Mutating a minibinder against bacterial tRNA-specific adenosine deaminase

The surface that the binder covers on this enzyme, its target, is a stretch of beta strand flanked by helices. Leucines and other small or nonpolar side chains line it, with lysines and arginines around the rim. Every structure and outcome described here comes from computational prediction, and none from experiment.

The target sequence is: MVLFSASDRQYMQKALTLAKRAGKLGEVPVGALLVDETGKLMGSGYNRSIAASDPTAHAEMNAMRQAAAATGNYRLTGSTLYVTLEPCPMCAGALVWARIKRVVFGAYDPKAGALGSTMDLSVLTSLNHHPEVQGGLMADECAQLLKEFFAKRRKSK

The 91-residue binder starts as: ESLEEYYRRRMLQAESAKERVYWALKLLVAKDGELRRAKERLEGDPAMFADVAETTEKKSPEIAYEFIDTYLVILAEEVREEEEAASGGNQ

In silico complex, binder last:
């Protein structure tokens, strides 16, 4: 079992709080935080694809946009990304371009996860950056939130 | 002009990061009153307020607003947890 620090758990709990916010707004409940090497919050986000009319407005993308704007640089070297759901191919590609040092995710995504489930962009040797990847932090809590969200959609009709 | 439209306009016209935070907080609470206690906590802590203003200073108004939104949502959960711990429970 991978050991997560108390700080990792605190950051994932905050990402989970943002995921719940997305769910309350009718968005898929995914949340993300991005911190620098000192633990300073660089960016945060939750899924807003519907509200923004933007297929790329995933939690990870919003967190990385926040961080890039704050630093004036698309390279987010040394940073750690916490996200409640395994990144999809789009977000996994984006975090490689952003030079994210470490990705910590909650629930695995067996249908679309690109950091171990359906593919693993972190080990694709043709790319010029390979983040450290650790999944499963608070996985049951993260997965339960998604399960509840989709169960409600089936009952709304 | 609605209150939300007025707050948004004042936020977009803000001349400093601190002024922008001020108007963003009003807009967020107008949209979601459950954020009121978090807004009060942020405004009552000069170091926290200054940190948010500094962090958002170089962001566009829209990106700054999104940062303040997520910051306040996290803070609201922390405030709620503190109040529950202090009261020892419901009712």
């Amino acid at each position: 079992m991978v050991l997560f620090s108390a700080s990792d758990r605190q950051y994932m709990q905050k990402a989970l709080t943002l995921a719940k916010r997305a769910g309350k707004l009718g968005e898929v409940p995914v949340g993300a935080l991005l911190v620098d090497e000192t633990g300073k919050l660089m960016g945060s986000g939750y899924n807003r694809s519907i509200a923004a009319s933007d297929p790329t407005a995933h939690a990870e993308m919003n967190a990385m946009r926040q961080a890039a704007a704050a630093t004036g640089n698309y390279r987010l070297t040394g940073s750690t990304l916490y996200v409640t759901l395994e990144p999809c191919p789009m977000c996994a590609g984006a975090l490689v371009w952003a030079r994210i040092k470490r990705v910590v995710f909650g629930a695995y995504d067996p249908k679309a996860g690109a950091l171990g489930s359906t593919m693993d962009l972190s080990v694709l040797t043709s790319l010029n950056h390979h983040p450290e990847v650790q999944g499963g932090l608070m996985a049951d809590e993260c997965a339960q939130l998604l399960k509840e969200f989709f169960a409600k959609r089936r009952k709304s009709k | 002009e609605s209150l939300e439209e007025y707050y948004r306009r004042r936020m977009l016209q803000a001349e400093s990061a601190k002024e922008r935070v001020y108007w963003a907080l009003k807009l967020l609470v107008a949209k979601d009153g459950e954020l009121r206690r978090a807004k009060e906590r942020l405004e009552g802590d000069p170091a926290m307020f200054a940190d948010v203003a500094e962090t958002t200073e170089k962001k566009s108004p829209e990106i700054a607003y999104e940062f303040i939104d997520t910051y306040l949502v996290i803070l609201a959960e922390e405030v709620r947890e503190e109040e529950e711990a202090a009261s020892g429970g419901n009712q």

The binder engages mainly through its fifth helix. This lies across the target's strand residues Ser44 and Tyr46, between a target helix bearing Lys14, Thr17, Leu18 and Arg21 and another bearing Gln66, Ala69 and Ala70. All mutations are in the binder. Each mutant is made from, and compared with, the best design so far, called the parent sequence.

The first mutant has valine in place of Lys59, a loop residue that hydrogen-bonds to the backbone of target Gln66. Predicted binding after this mutation is improved, and the mutant becomes the parent sequence. Val59 rests against target Ala69 and Ala70, whose methyl groups probably suit a nonpolar neighbor better than a charged one.

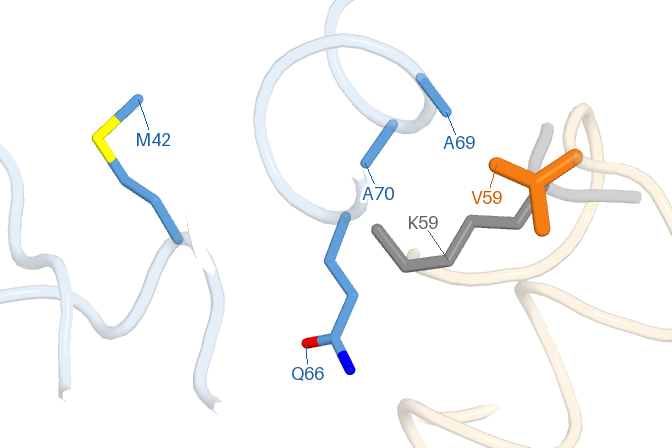
Valine in place of Lys59 near target Gln66, Ala69 and Ala70, with the old side chain gray, the new one orange and target residues blue. In every panel, a dashed line is a polar contact in that particular model; a bond that most other predictions lack is treated as absent in the text.

Next come glycine in place of Asp32, valine in place of Thr70 and aspartate in place of Glu77. Asp32 forms a salt bridge with target Arg21, and Glu77 touches target Thr17. Thr70 contacts target Leu18, Ser44 and Tyr46, hydrogen-bonding to the serine. With these mutations, the binder is predicted to bind far more loosely, and they are dropped. The mutant cannot be placed reliably on the target. Removing both an ion pair and a hydrogen-bonding hydroxyl may be responsible, but the effects cannot be separated.

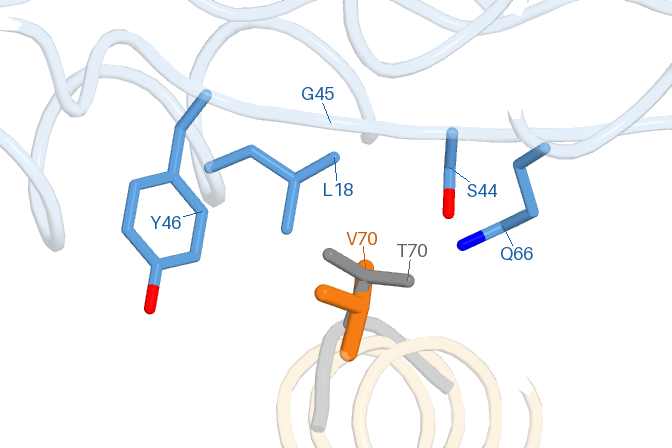
Valine in place of Thr70, near target Leu18, Ser44 and Tyr46.

Another mutant has asparagine in place of Asp51, which grazes target Lys40, and methionine in place of Val59, beside target Ala69 and Ala70. The pair is predicted to be strongly favorable for binding and enters the parent sequence. Asn51 remains peripheral, while Met59 keeps both alanines and also reaches target Gln66. Binder Phe67 gains contact with target Gly43, and binder Tyr71 with target Leu41, although binder Asp69 loses its salt bridge to target Arg21 and its packing against target Tyr46. Methionine's longer nonpolar chain is a plausible cause, though it is not tested alone.

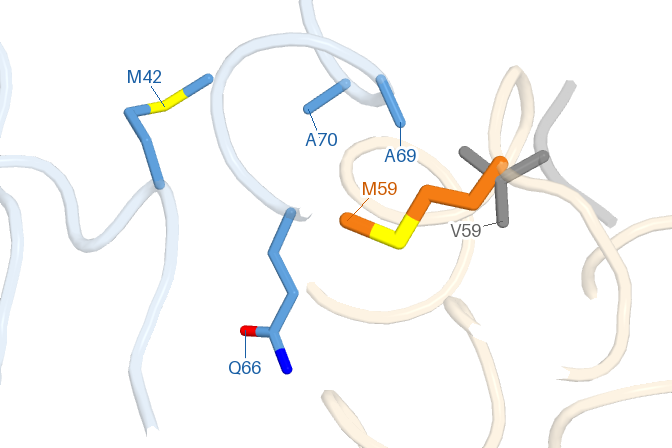
Methionine in place of Val59, near target Gln66, Ala69 and Ala70.

Tryptophan in place of Lys58, a loop residue skimming target Ala69, Ala70 and Thr71, is paired with glutamine in place of Glu77, beside target Thr17. Binding is predicted to be reduced, so the parent sequence stands. The large ring only brushes the alanines, and Gln77 keeps the threonine contact. These contacts do not explain the decline.

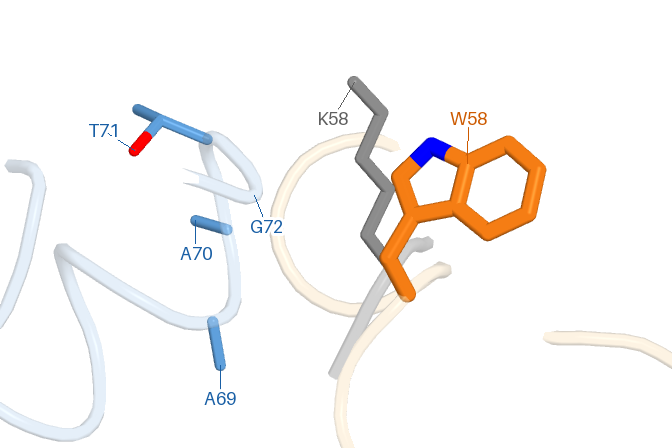
Tryptophan in place of Lys58, near target Ala69, Ala70 and Thr71.

The next mutant has aspartate in place of Glu34 and leucine in place of both Asp69 and Glu78. The two glutamates form salt bridges with target Lys24 and Lys14, respectively, and Asp69 hydrogen-bonds to target Tyr46. The binder is expected to bind about as before, and the mutations are not kept. All those interactions disappear, Leu69 only grazes target Arg21 and Tyr46, and binder Thr55 gains a hydrogen bond to target Lys40. The lost bonds may be worth little because water competes for them at the rim.

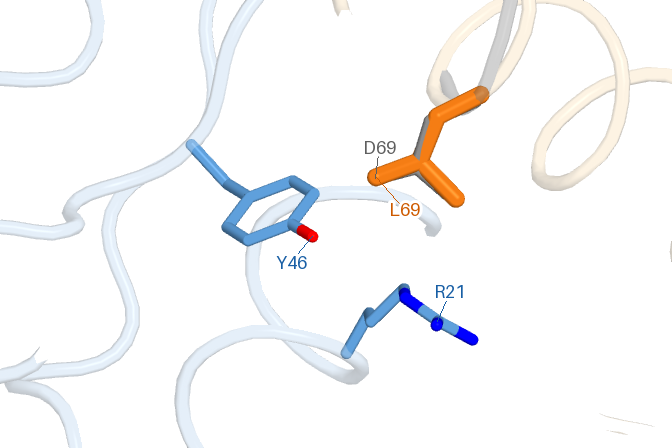
Leucine in place of Asp69, near target Arg21 and Tyr46.

Now aspartate takes the place of Glu54, glutamine of Glu66 and glutamate of Ile74. Glu54 lightly touches target Lys40, Glu66 forms a salt bridge with target Arg48, and Ile74 lies against target Lys14 and Leu18. The set is predicted to be strongly unfavorable and is discarded. Asp54 has no lasting contact, Gln66 meets the arginine without an ion pair, and Glu74 lies against target Lys14, Thr17 and Leu18. Salt bridges form elsewhere, but the contacts recently gained by binder Phe67 and Tyr71 vanish, as does that of binder Glu77. Pressing a carboxylate against leucine is a likely cost.

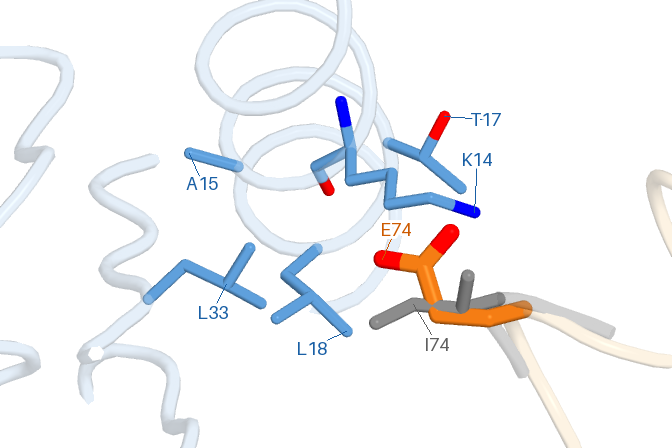
Glutamate in place of Ile74, near target Lys14, Thr17 and Leu18.

Alanine in place of Leu25 and threonine in place of Ser60, neither in steady contact with the target, accompany serine in place of Thr70, which touches target Leu18, Ser44 and Tyr46. Predicted binding is improved, and all three join the parent sequence. Ala25 and Thr60 stay out of contact. Ser70 retains target Leu18 and Ser44 and hydrogen-bonds to the latter's backbone, while binder Asp69 now lies against target Tyr46. A smaller hydroxyl side chain may fit the strand better, though the other mutations could contribute by adjusting the binder's fold.

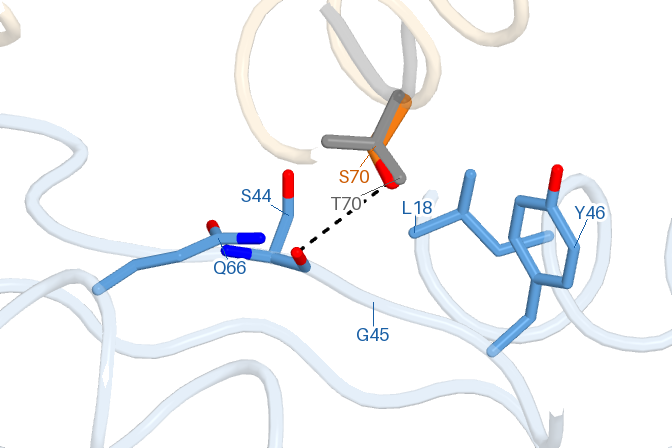
Serine in place of Thr70, near target Leu18, Ser44 and Tyr46.

Alanine in place of Lys18 alters a residue of the binder's second helix that has no lasting target contact. The mutant is predicted to bind much as before and is not retained. Alanine makes no contact either, as expected away from the interface.

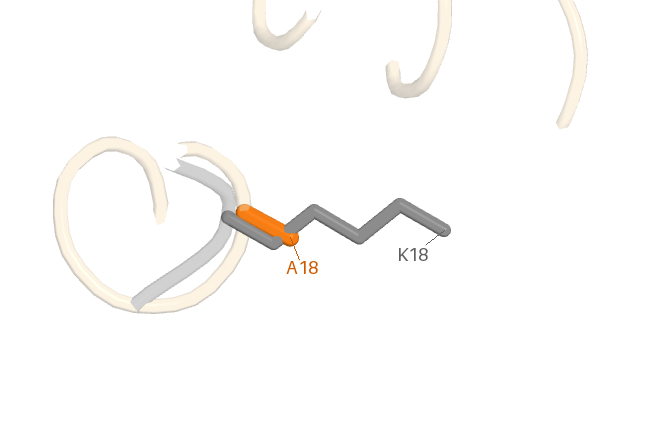
Alanine in place of Lys18, with no target residue near enough to draw.

Glutamate in place of Asp69 lengthens a side chain that touches and hydrogen-bonds to target Tyr46. The mutation is predicted to be roughly neutral, and aspartate stays. Glu69 keeps both interactions and adds a salt bridge to target Arg21. Together with the earlier leucine mutant, this suggests that charge here matters little.

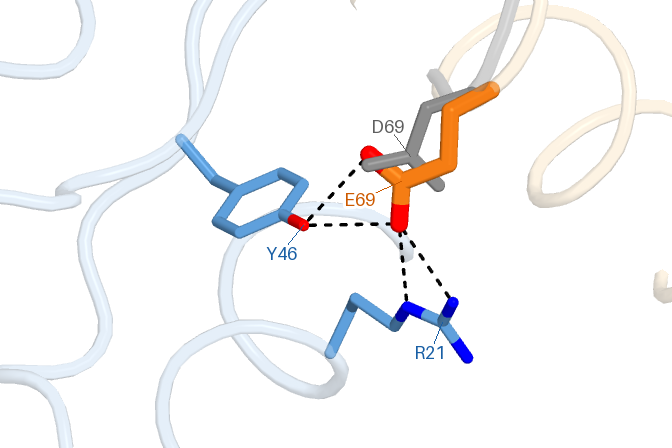
Glutamate in place of Asp69, near target Arg21 and Tyr46.

The following mutant has aspartate in place of Glu54, lysine in place of Met59 and leucine in place of Phe67. Glu54 now forms a salt bridge with target Lys40. Met59 covers target Gln66, Ala69 and Ala70, and Phe67 covers target Leu41, Gly43 and Gln66. Predicted binding is greatly reduced, and the parent sequence stands. No dependable bound arrangement emerges. Lysine has already fared worse than valine at position 59, and losing the aromatic ring may compound the damage.

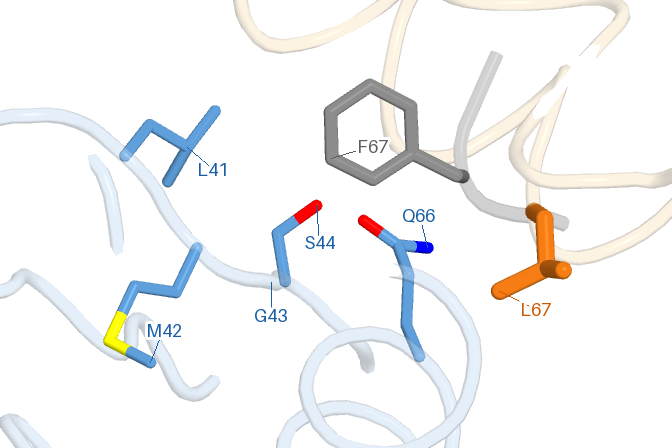
Leucine in place of Phe67, near target Leu41, Gly43 and Gln66.

Asparagine in place of Lys58, at the fringe of target Ala69, Ala70 and Thr71, comes with alanine in place of Ile63, which contacts target Gln66 and Ala69. The binder is expected to bind far more loosely, and both are dropped. Asn58 skims the alanines, Ala63 scarcely reaches the glutamine, and binder Met59 loses target Ala70. Isoleucine probably both fills space and supports the methionine, although the asparagine may share the blame.

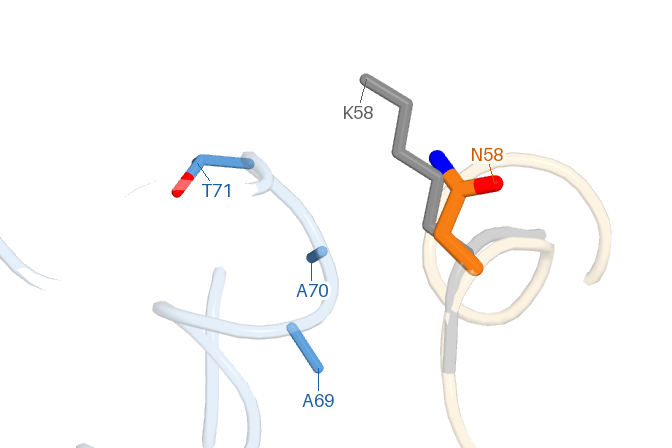
Asparagine in place of Lys58, near target Ala69, Ala70 and Thr71.

Glutamate in place of Asn51, which grazes target Lys40, is combined with arginine in place of Met59, on target Gln66, Ala69 and Ala70. The pair is predicted to be strongly unfavorable and is not kept. Glu51 finds no steady partner. Arg59 hydrogen-bonds to the backbone of target Met42 and Gln66 but gives up target Ala70. Binder Tyr71 loses target Leu41, while binder Glu34 gains a salt bridge to target Lys24. The new bonds may not repay the cost of drawing a charge out of water.

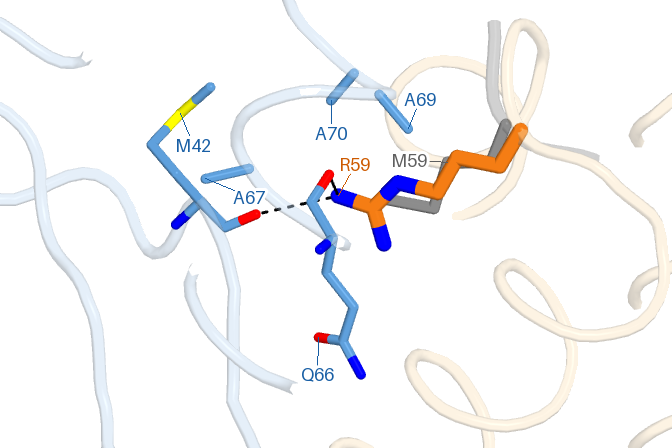
Arginine in place of Met59, near target Met42, Gln66 and Ala69.

Next, isoleucine takes the place of Glu54, the partner of target Lys40, and arginine that of Lys58, near target Thr71. Methionine replaces Phe67, which covers target Leu41, Gly43 and Gln66. Computed binding is reduced, leaving the parent sequence unchanged. Arg58 hydrogen-bonds to the threonine's backbone, but the lysine salt bridge disappears, Met67 misses the glycine, and binder Ile63 loses target Ala69. Despite small gains elsewhere, a flexible chain may cover the flat surface at glycine less well than a ring.

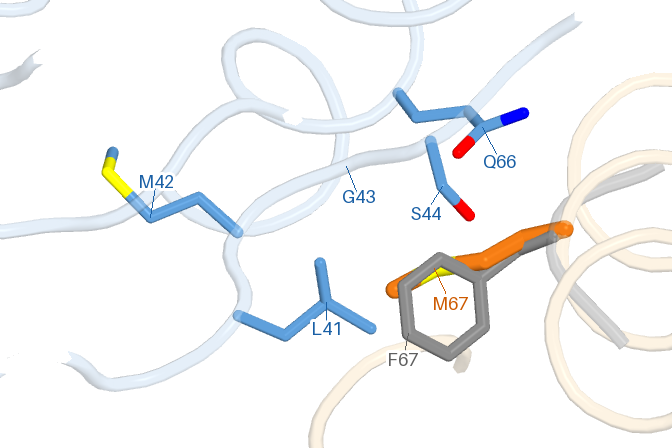
Methionine in place of Phe67, near target Leu41, Gly43 and Gln66.

A further mutant has tryptophan in place of Leu35, asparagine in place of Met59 and glutamine in place of Glu66. Leu35 brushes target Arg21, Met59 covers target Gln66, Ala69 and Ala70, and Glu66 now only skims target Arg48, Asn62 and Gln66. The binder is predicted to bind more loosely, and the set is discarded. Trp35 settles against target Arg21, binder Phe67 gains target Met42, and the glutamine's contacts stay faint. Short, polar Asn59 hardly reaches methionine's former partners, which probably outweighs the gains.

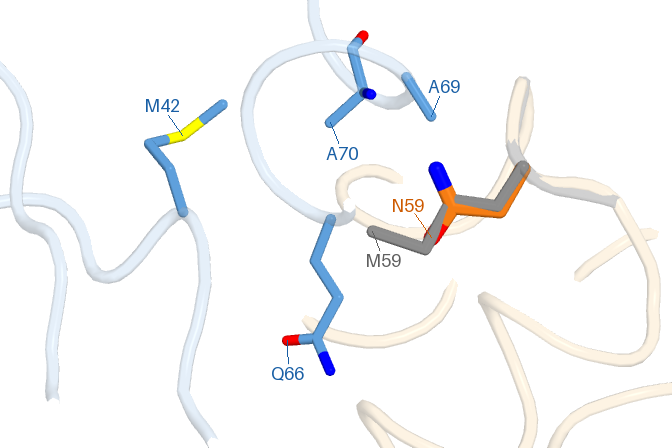
Asparagine in place of Met59, near target Gln66, Ala69 and Ala70.

Valine in place of Ile74 shortens the side chain against target Lys14 and Leu18. It is predicted to be about neutral, and isoleucine stays. Valine keeps both contacts, so nonpolar character seems to matter more here than exact size.

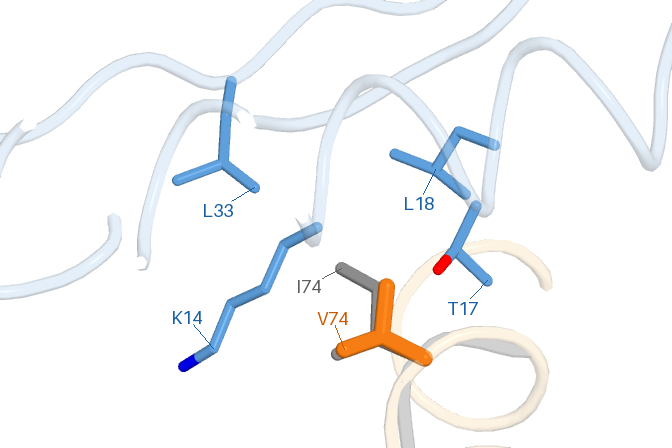
Valine in place of Ile74, near target Lys14 and Leu18.

Isoleucine in place of Glu77 changes the residue beside target Thr17. Predicted binding is reduced, and glutamate stays. Isoleucine still touches the threonine, so the contacts offer no explanation. A long acidic side chain may suit the positively charged surroundings, consistent with the aspartate and glutamine mutants.

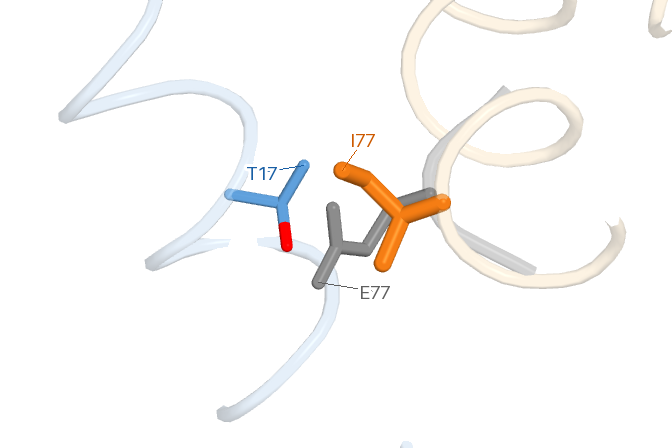
Isoleucine in place of Glu77, near target Thr17.

Valine in place of Glu66 alters a residue lightly touching target Arg48, Asn62 and Gln66. The binder is expected to bind more loosely, and the mutation is dropped. Valine sits against the arginine and asparagine, but binder Met59 loses target Ala70. This polar corner probably prefers an acid, even without a steady salt bridge.

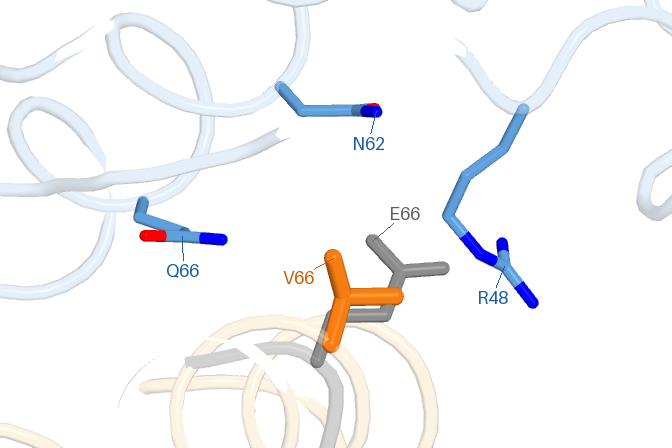
Valine in place of Glu66, near target Arg48, Asn62 and Gln66.

The best design overall carries Ala25, Asn51, Met59, Thr60 and Ser70. Its interface is modelled with confidence, and it is predicted to bind far better than the starting design.

Its sequence is: ESLEEYYRRRMLQAESAKERVYWAAKLLVAKDGELRRAKERLEGDPAMFANVAETTEKMTPEIAYEFIDSYLVILAEEVREEEEAASGGNQ

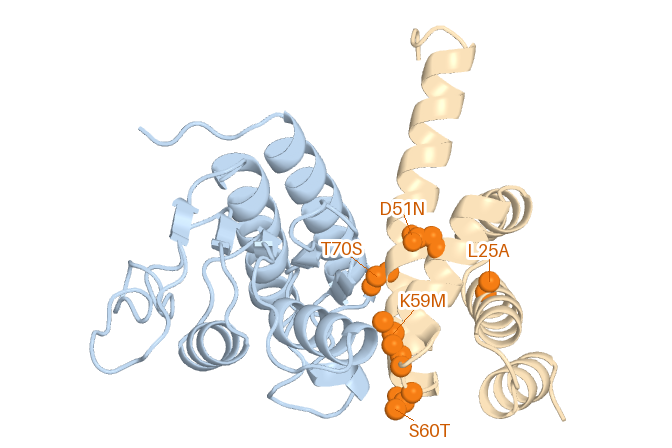
The final complex, with the target pale blue, the binder pale orange and side chains that differ from the start as orange spheres.

For this target, the predictions favor nonpolar coverage of Leu41, Gly43, Gln66, Ala69 and Ala70, supplied by binder Met59, Ile63, Phe67 and Tyr71. They favor a small hydroxyl side chain at binder position 70, against target Ser44, and isoleucine or valine at binder position 74, against target Leu18. At the rim they favor keeping binder Glu66 and Glu77, and perhaps Asp32 and Glu54, whereas binder position 69 is tolerant.

The predictions disfavor charged or short polar residues at binder position 59, an acid at 74, smaller side chains at 63 and 67, and branched nonpolar residues at 66 and 77, though several of these lessons rest on combined mutations. Extra salt bridges and hydrogen bonds are not predicted to make up for lost nonpolar packing.